User: I'd like to reason through a binder for a bacterial gamma-glutamylcyclotransferase. The chemical problem is that its site is mixed. Isoleucines, tyrosines and prolines offer greasy surface, but acids are scattered among them, with a few basic residues at the edges. A binder has to cover the first without leaving the charges unanswered. The two chains are these.
Target: MKYFAYGSNMSVARLQERVPGAIPKGLFTLKGHSLKFHKVSNDGSGKCDCQFTGNCKDDVFGALFEIQEEDEAKLDRFEGYVHGYDKKTVTVSNCKDESFKAIMYFATKTDPSLQPYSWYMHHVIYGATEIGVPDDYLEFLRSVKCIDDPNTKREKRELAIYGSDTVDPIENL
Starting binder, 80 residues: QFFSRRELMERYRRSPAGRRLPREARRIFEELRRARGLPPDVVLAFLIRRGGNATIIVLLPRERSVRRFYIRPDGSFEEF

Predicted complex (target, then binder):
Amino acid sequence: MKYFAYGSNMSVARLQERVPGAIPKGLFTLKGHSLKFHKVSNDGSGKCDCQFTGNCKDDVFGALFEIQEEDEAKLDRFEGYVHGYDKKTVTVSNCKDESFKAIMYFATKTDPSLQPYSWYMHHVIYGATEIGVPDDYLEFLRSVKCIDDPNTKREKRELAIYGSDTVDPIENL
Amino acid sequence: QFFSRRELMERYRRSPAGRRLPREARRIFEELRRARGLPPDVVLAFLIRRGGNATIIVLLPRERSVRRFYIRPDGSFEEF
């Protein structure tokens, strides 16, 4: 089955910690939706939401994954299904005019005053860069105002996956 | 540090030739290059390894393009 991720789960490394069998299928677009950071979460921050607008000029870029049917229950648990997210089937397409039906999670509890934590945006930007979103979409993500997580242990734990087995030979220190 | 295609190309132009890779990263990159018939000027831009899986981003400087690969646990490569 197909899964469309538009937030922190665009990071292959992050998703595979919860769904080890997830296979990346690349960059896809969902029309008629707008990316927001207003989903209420238990940690006091805003998380990504893919808000339906019905406007054909509104696009959300994301990663498509192939997952096993038994992995849907793992995603439901991780996403907090029925506790701030619900799920629906959407049609997503790529630049090759290939289209697929995929499951997607969307927010049921929102607060537009919330801001994402910087470690959460790190996952979103990492995943977006990994799948190759357009440059102007990446600039939009970088412009999103975020706040520091007062729980520094959580921040360190969340970002640890990028420091252990990562190689970036072009990267300056 | 996260880079667009444009930013990766700029960093490549500034990087000295002959950058040394860690042994495991070099092994994976050489296997990918052979398995996919990549041209000799291909550059490893990014690799992250989690368990038996890896995500690899390479630059093709002459083509000014970026290619992305996933390594399955069985060692096969898939482009995404």

Expert: One caution first: structures and outcomes here are all computed, and the binding effects, however plausible, are predictions and not measurements. Each round starts from the best design so far, the incumbent. In the starting model, the binder's first strand runs beside the target's V167 and D165, its first helix faces D135, R142 and I170, and its N-terminal loop lies on H122, I125 and Y126.

User: Take I48T first. Binder I48 is on strand 1, packed against target Y126 and Y162. Should this variant be expected to bind worse than the incumbent?

Expert: No, it is predicted to bind better, and it becomes the incumbent. T48 still packs on Y126 and now hydrogen-bonds to it, though the Y162 contact goes. Binder S4 also gains contact with D135. A likely reason is that threonine's hydroxyl gives the polar part of Y126 a partner.

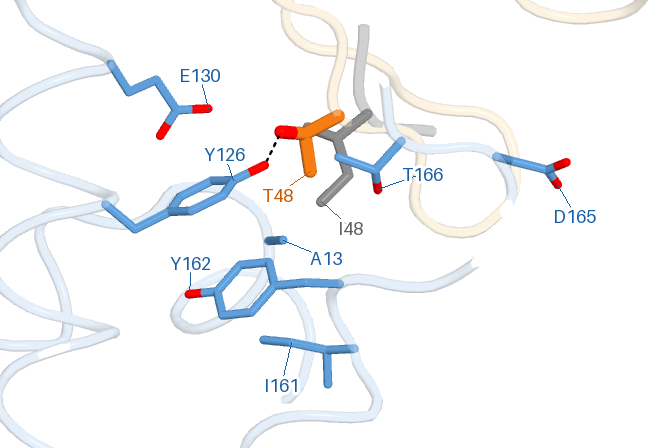
Close-up of I48T, with the old side chain gray, the new one orange and target residues including Y126, Y162 and D165 blue. Dashes in these pictures mark polar contacts in a single prediction; only those that persist from model to model count as bonds in the text.

User: Next, F2E/F3L, both in the N-terminal loop. F2 packs on target H122, I125, Y126 and T129, and its backbone hydrogen-bonds to R142. F3 only grazes T129, L138 and R142. Beneficial, detrimental or neutral?

Expert: Detrimental, by prediction, so the incumbent stays. The binder shifts, and neither E2 nor L3 keeps a lasting contact with the target. The salt bridges from binder R6 to D135 and E7 to R142 disappear too, while F46 picks up E130. Glutamate is probably a poor substitute for an aromatic ring on that largely apolar patch, but the two mutations aren't separated.

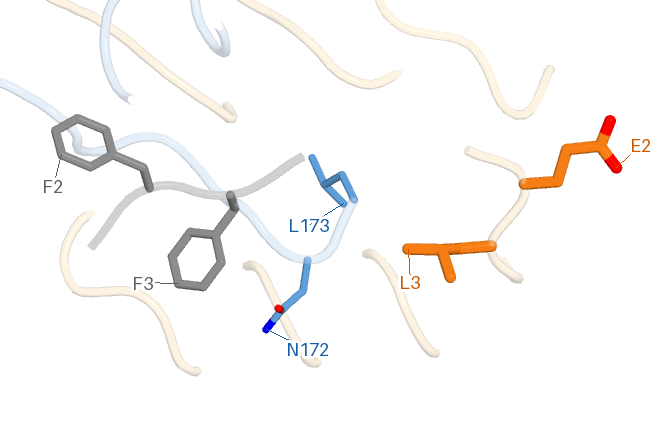
F2E/F3L, with the old binder laid onto the new pose and target residues N172 and L173 drawn.

User: What does A25E/E78K do to binding? A25, on helix 2, lightly touches target V167. E78, on strand 4, forms a salt bridge with K25.

Expert: It is predicted to impair binding severely, and the incumbent is kept. The model can't place this variant reliably, so there are no new contacts to interpret. K78 would set a positive charge against the target's own K25, which may explain part of the loss. A25E could also contribute.

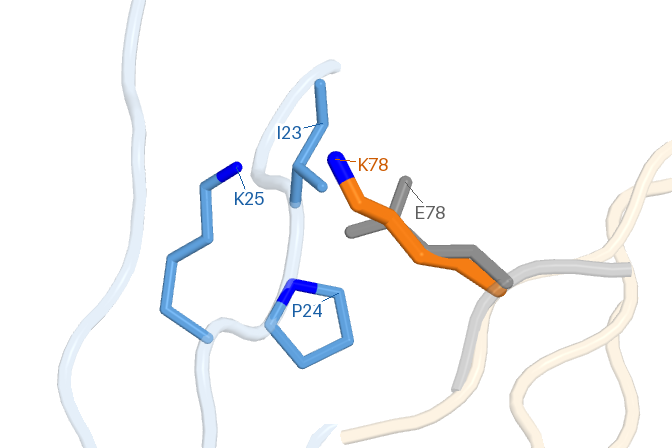
Close-up of E78K, with target residues I23, P24 and K25.

User: Now S4F/F46Y. S4, in the N-terminal loop, packs on and hydrogen-bonds to target D135. F46, on strand 1, packs on Y126. Does the pair bring about stronger binding?

Expert: No, binding is predicted to weaken greatly, and the incumbent stands. No dependable bound arrangement emerges. One plausible cause is that phenylalanine at 4 can't replace serine's hydrogen bond to D135. How much F46Y matters can't be told from this pair.

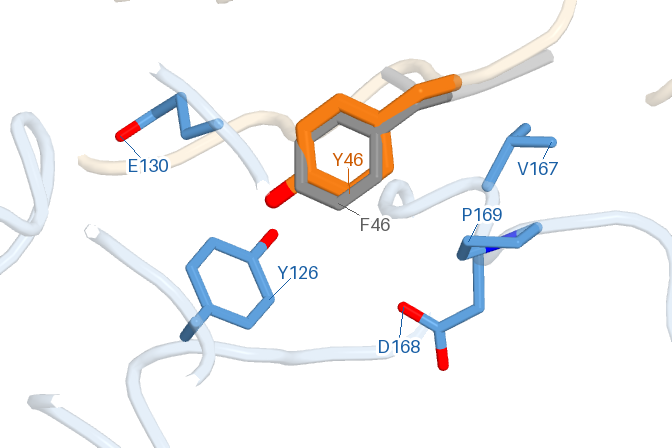
F46Y laid onto the earlier design's pose, with target residues including Y126, E130 and D168.

User: Does Y12R/T55F improve complementarity? Y12, on helix 1, barely reaches target L173, while T55, on strand 2, packs on and hydrogen-bonds to E130.

Expert: No, the fit is predicted to become far worse, so the incumbent is unchanged. The predicted placement is too uncertain to read. F55 has no polar group with which to keep the bond to E130, a likely cost, although Y12R may share the blame.

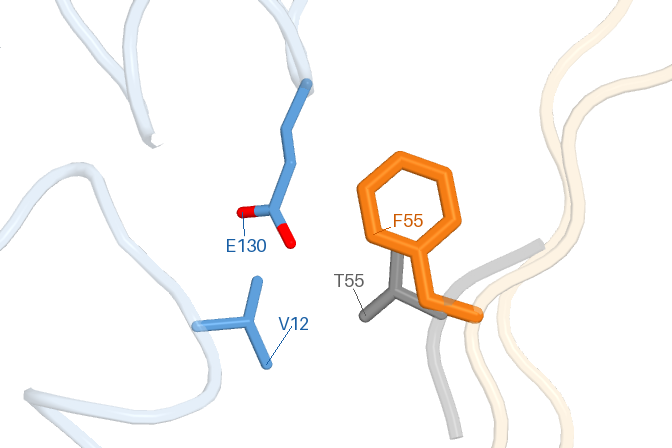
Close-up of T55F, with target residues V12 and E130.

User: The next round is R11A/R50E. R11, on helix 1, packs on target I170. R50, on strand 1, packs on A13 and I161 and forms a salt bridge with E17. Would you expect this variant to bind worse than the incumbent?

Expert: Yes, far worse by prediction, and the incumbent remains. Again the model settles on no trustworthy pose. Reversing the charge at 50 would turn attraction to E17 into repulsion, which probably hurts. The loss of R11's longer side chain is mixed in with that.

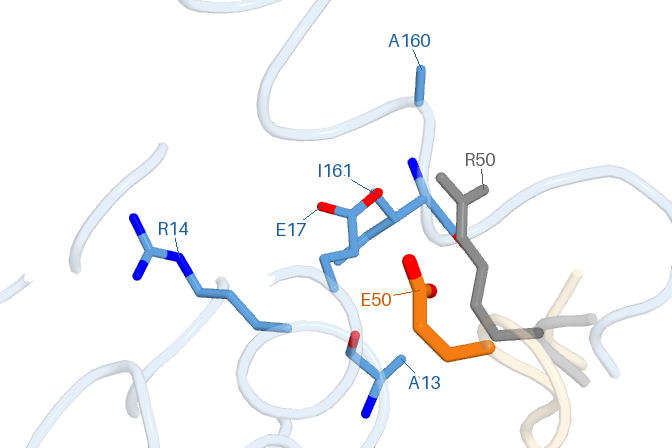
R50E laid onto the earlier design's pose, with target residues including A13, E17 and I161.

User: Label L44Y: beneficial, detrimental or neutral. L44 is on strand 1 and has no lasting contact with the target in the incumbent.

Expert: Neutral, as predicted, so the mutation isn't carried forward. Y44 makes no lasting contact either. With the side chain idle before and after, a small effect is unsurprising.

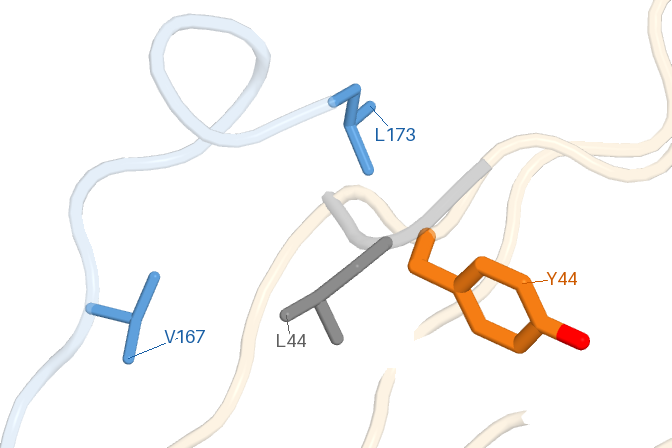
Close-up of L44Y, with target residues V167 and L173.

User: What about F2E/R68I? F2 still covers target H122, I125, Y126 and T129, with its backbone bonded to R142. R68, on strand 3, packs on I131, and its side chain hydrogen-bonds to the backbone of E130.

Expert: The pair is predicted to impair binding severely, and the incumbent holds. The variant has no clear docked position. Isoleucine can't make arginine's hydrogen bond to E130, so that loss is a reasonable suspect. F2E replaces the aromatic contact at the same time, and the two effects can't be divided.

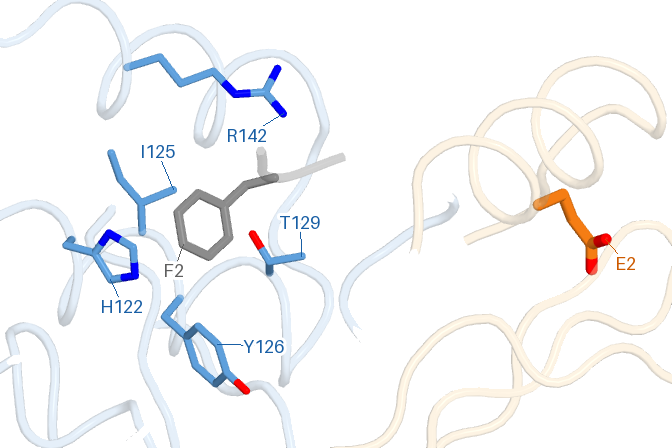
F2E laid onto the earlier design's pose, with target residues H122, I125, Y126, T129 and R142.

User: F46R comes alone. F46 packs on target Y126 from strand 1. Does arginine there bring about stronger binding?

Expert: Yes, stronger binding is predicted, and F46R joins the incumbent. R46 keeps the packing on Y126, adds contact with E130 and hydrogen-bonds to T129. Binder V43 gains I170, while S4 loses D135. Arginine probably suits this spot because it can lie along the tyrosine and still bring positive charge near E130.

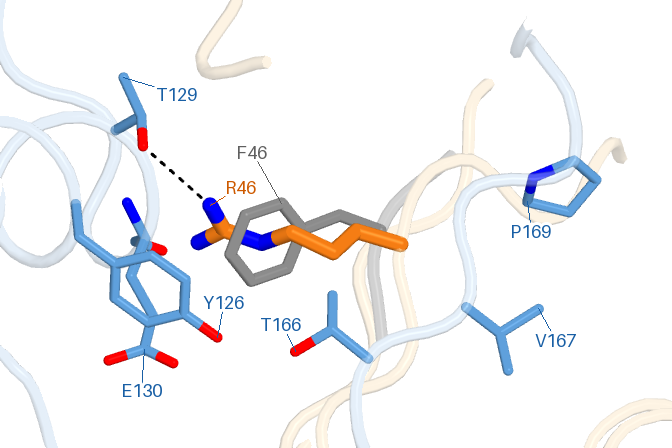
Close-up of F46R, with target residues including Y126, T129 and E130.

User: Then R50K/F80D. R50 now has salt bridges to target E17 and D165, a side-chain hydrogen bond to the backbone of I161, and packing on A13 and I161. F80, in the C-terminal loop, packs on P24, K25, G26 and E130. Is complementarity improved?

Expert: No, it is predicted to worsen greatly, and the incumbent stays. There is no reliable pose from which to read the new contacts. K50 keeps the positive charge, so the loss of F80's broad apolar surface may weigh heavily. Still, the pair doesn't show which mutation does more harm.

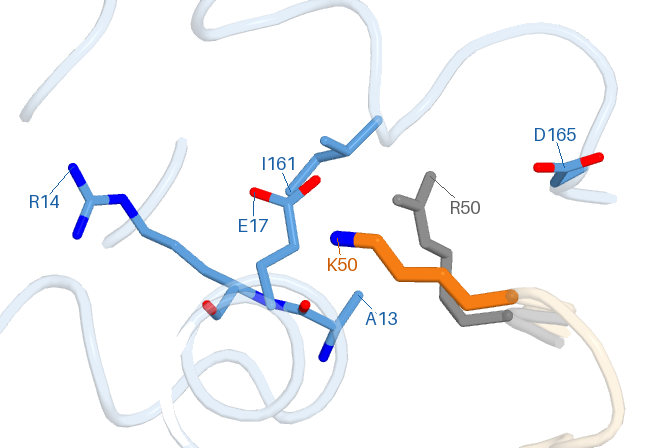
R50K laid onto the earlier design's pose, with target residues A13, R14, E17, I161 and D165.

User: Consider R6S/Y70F. R6, on helix 1, forms salt bridges with target D135 and E139. Y70, on strand 3, hydrogen-bonds to Q16 and packs on I23 and P24. Should this one bind worse than the incumbent?

Expert: No, about the same is predicted, so the incumbent is retained. S6 hydrogen-bonds to D135, and F70 packs on V12, Q16, I23 and P24. The likely reading is that these replacement contacts roughly offset the lost salt bridges and the tyrosine's hydrogen bond.

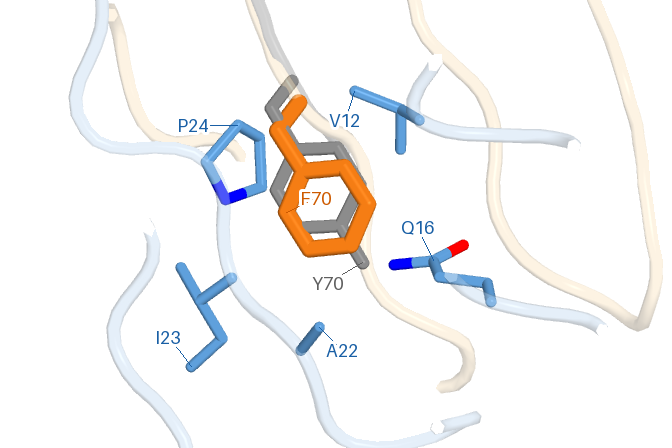
Close-up of Y70F, with target residues V12, Q16, A22, I23 and P24.

User: L47E, please: beneficial, detrimental or neutral? L47 sits on strand 1, where its backbone pairs with the backbone of target V167.

Expert: Neutral, by prediction, and the incumbent doesn't change. E47 keeps the same backbone pairing, although R6 loses its salt bridge with E139. Since the contact at 47 runs through the backbone, the side chain's identity probably matters little.

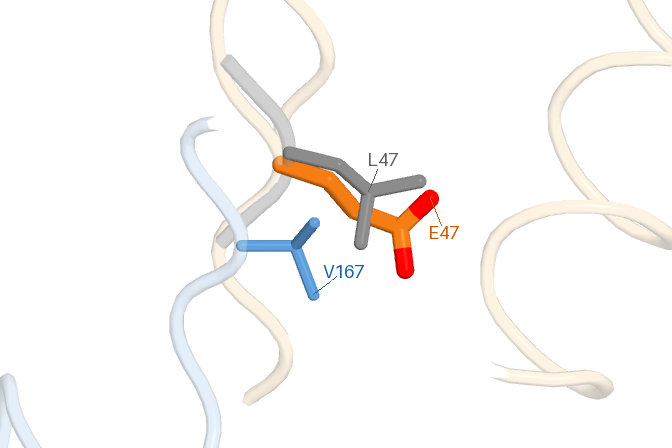
Close-up of L47E, with target residue V167.

User: What does F2L/R11H do? F2 has the same packing on H122, I125, Y126 and T129 and the same backbone bond to R142. The side chain of R11 now hydrogen-bonds to the backbone of target L173.

Expert: It is predicted to leave binding unchanged, so the incumbent stays in place. L2 finds no lasting contact, whereas H11 packs on I170 and R46 gains packing on T129. Three other contacts vanish: R6 with E139, E7 with R142 and V43 with I170. On contacts alone one would expect a loss, so they don't explain this result.

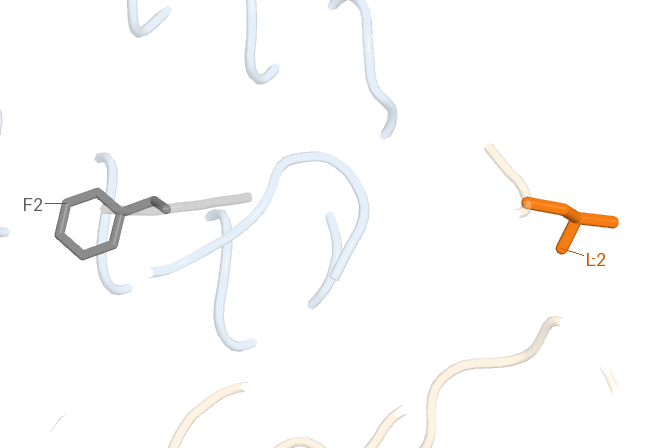
F2L, with the old binder laid onto the new pose and no target residue close enough to be drawn.

User: And R11E/R50E? R11 bonds to the backbone of target L173. R50 holds E17 and D165 by salt bridges, bonds to the backbone of I161, and packs on A13 and I161. Is stronger binding the result?

Expert: No, binding is predicted to weaken, and the incumbent is kept. E11 packs on L173, and E50 on A13, Q16 and E17. R46 gains T129, but F2 loses T129, R6 loses E139 and S15 loses L173. E50's negative charge close to E17 is a likely penalty, though R11E changes a charge as well.

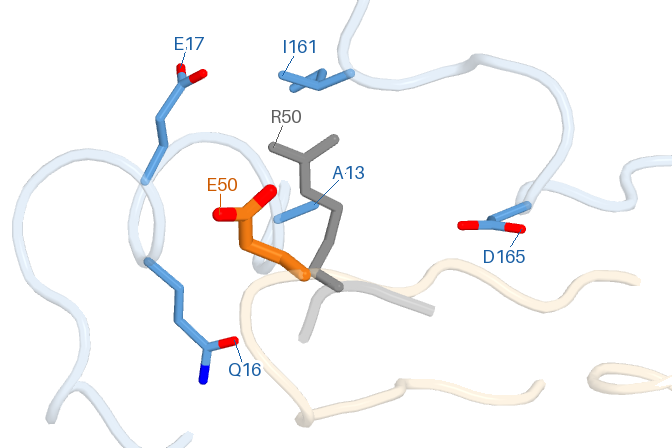
Close-up of R50E, with target residues A13, Q16, E17, I161 and D165.

User: Now R5E/T48I, which puts the original isoleucine back at 48. R5, on helix 1, barely touches target D135, while T48 packs on and hydrogen-bonds to Y126. Does this improve complementarity?

Expert: Yes, a large improvement is predicted, and both mutations enter the incumbent. I48 packs on A13, Y126 and Y162, while E5 merely brushes G132. There are costs: E7 comes near the like-charged E139, R6 loses E139 and V43 loses I170. Isoleucine's wider apolar contact may help. Threonine was favored at 48 when F46 was its neighbor, so the preference may depend on context, and R5E's share is unknown.

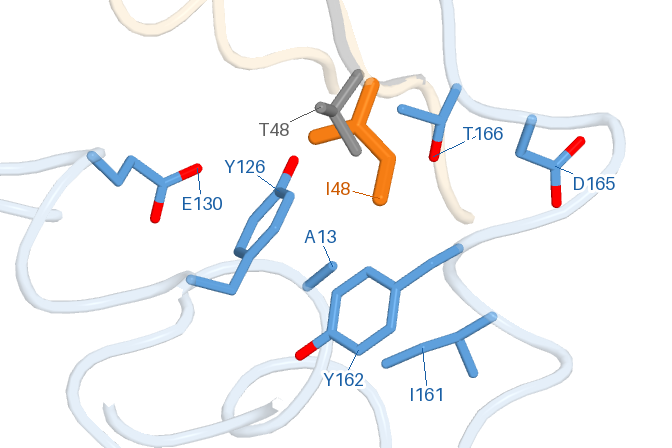
Close-up of T48I, with target residues including A13, Y126 and Y162.

User: Take F2P/R36A. F2 packs on H122, I125, Y126 and T129, with backbone hydrogen bonds to target R142 and E171. R36, on helix 2, has no lasting target contact. Should the variant bind worse than the incumbent?

Expert: No, it is predicted to bind better, and the pair is carried forward. P2 keeps all four packing contacts and the bond to R142, but loses the one to E171. A36 touches nothing. Elsewhere, Y12 gains I170, R46 gains packing on E130 and I48 gains T166, while R46 loses a salt bridge with D168, I57 loses E130 and L59 loses I170. Proline is apolar like phenylalanine, which may be why the patch stays covered. The source of the gain itself isn't clear from the contacts.

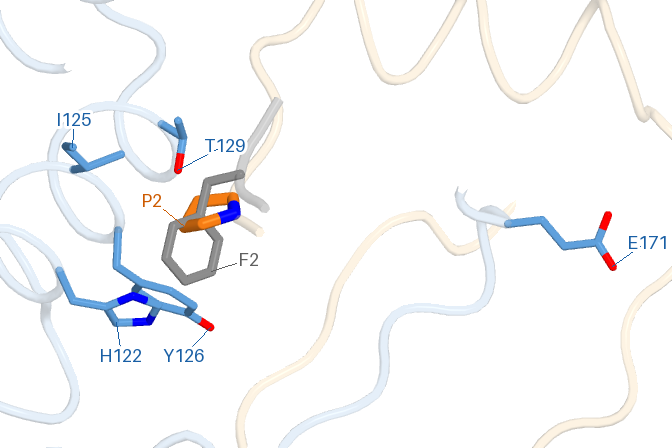
Close-up of F2P, with target residues H122, I125, Y126, T129 and E171.

User: Then R19M. R19 lies in a loop, packs on target P169 and hydrogen-bonds to its backbone through the side chain. Beneficial, detrimental or neutral?

Expert: Neutral, as predicted, so R19 stays. M19 packs on P169, I170 and L173. Wider apolar contact probably makes up for the lost hydrogen bond.

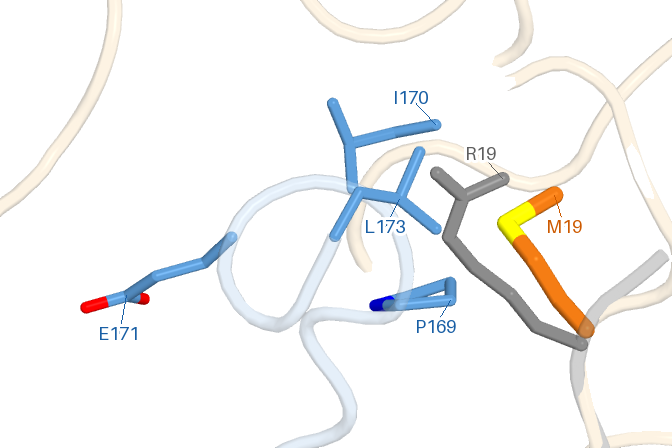
Close-up of R19M, with target residues P169, I170, E171 and L173.

User: Which design stands at the end, and how does it differ from the start?

Expert: The incumbent from the F2P/R36A round is the overall best, predicted to bind far better than the start. It carries F2P, R5E, R36A and F46R, with isoleucine at 48 as in the original.
Final binder: QPFSERELMERYRRSPAGRRLPREARRIFEELRRAAGLPPDVVLARLIRRGGNATIIVLLPRERSVRRFYIRPDGSFEEF

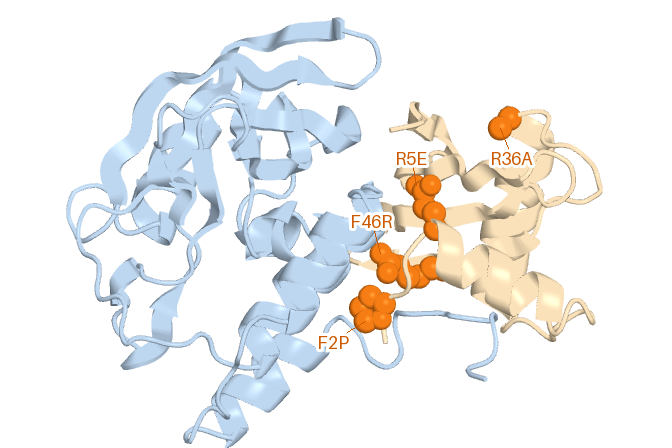
The whole final complex, with the target pale blue, the binder pale orange and the side chains that differ from the start as orange spheres.

User: So what does this target want from a binder?

Expert: The predictions favor a first strand that mixes charge and grease. At 46, arginine is the clearest choice, since it was tested alone: it covers Y126 and reaches T129 and E130. At 48, a side chain that packs on Y126 is favored, with isoleucine in the final setting and threonine in the earlier one. At 50, they favor keeping arginine, which answers E17 and D165. Glutamate did badly there twice and lysine once, though always alongside another mutation.

Around that strand, position 2 seems to want an apolar residue over H122, I125 and Y126. Proline appears in a winning pair and leucine in a neutral one, while glutamate appears in two losing pairs. Keeping T55 and R68 for E130, E78 for K25, and F80 over P24 and G26 is also favored, but the evidence comes only from paired mutations.

Other places are more forgiving. L44Y, L47E and R19M are each predicted neutral alone, as is R6S/Y70F together. The things to avoid are an acid facing E17, a lysine facing K25, and the loss of a polar partner for E130 without a replacement.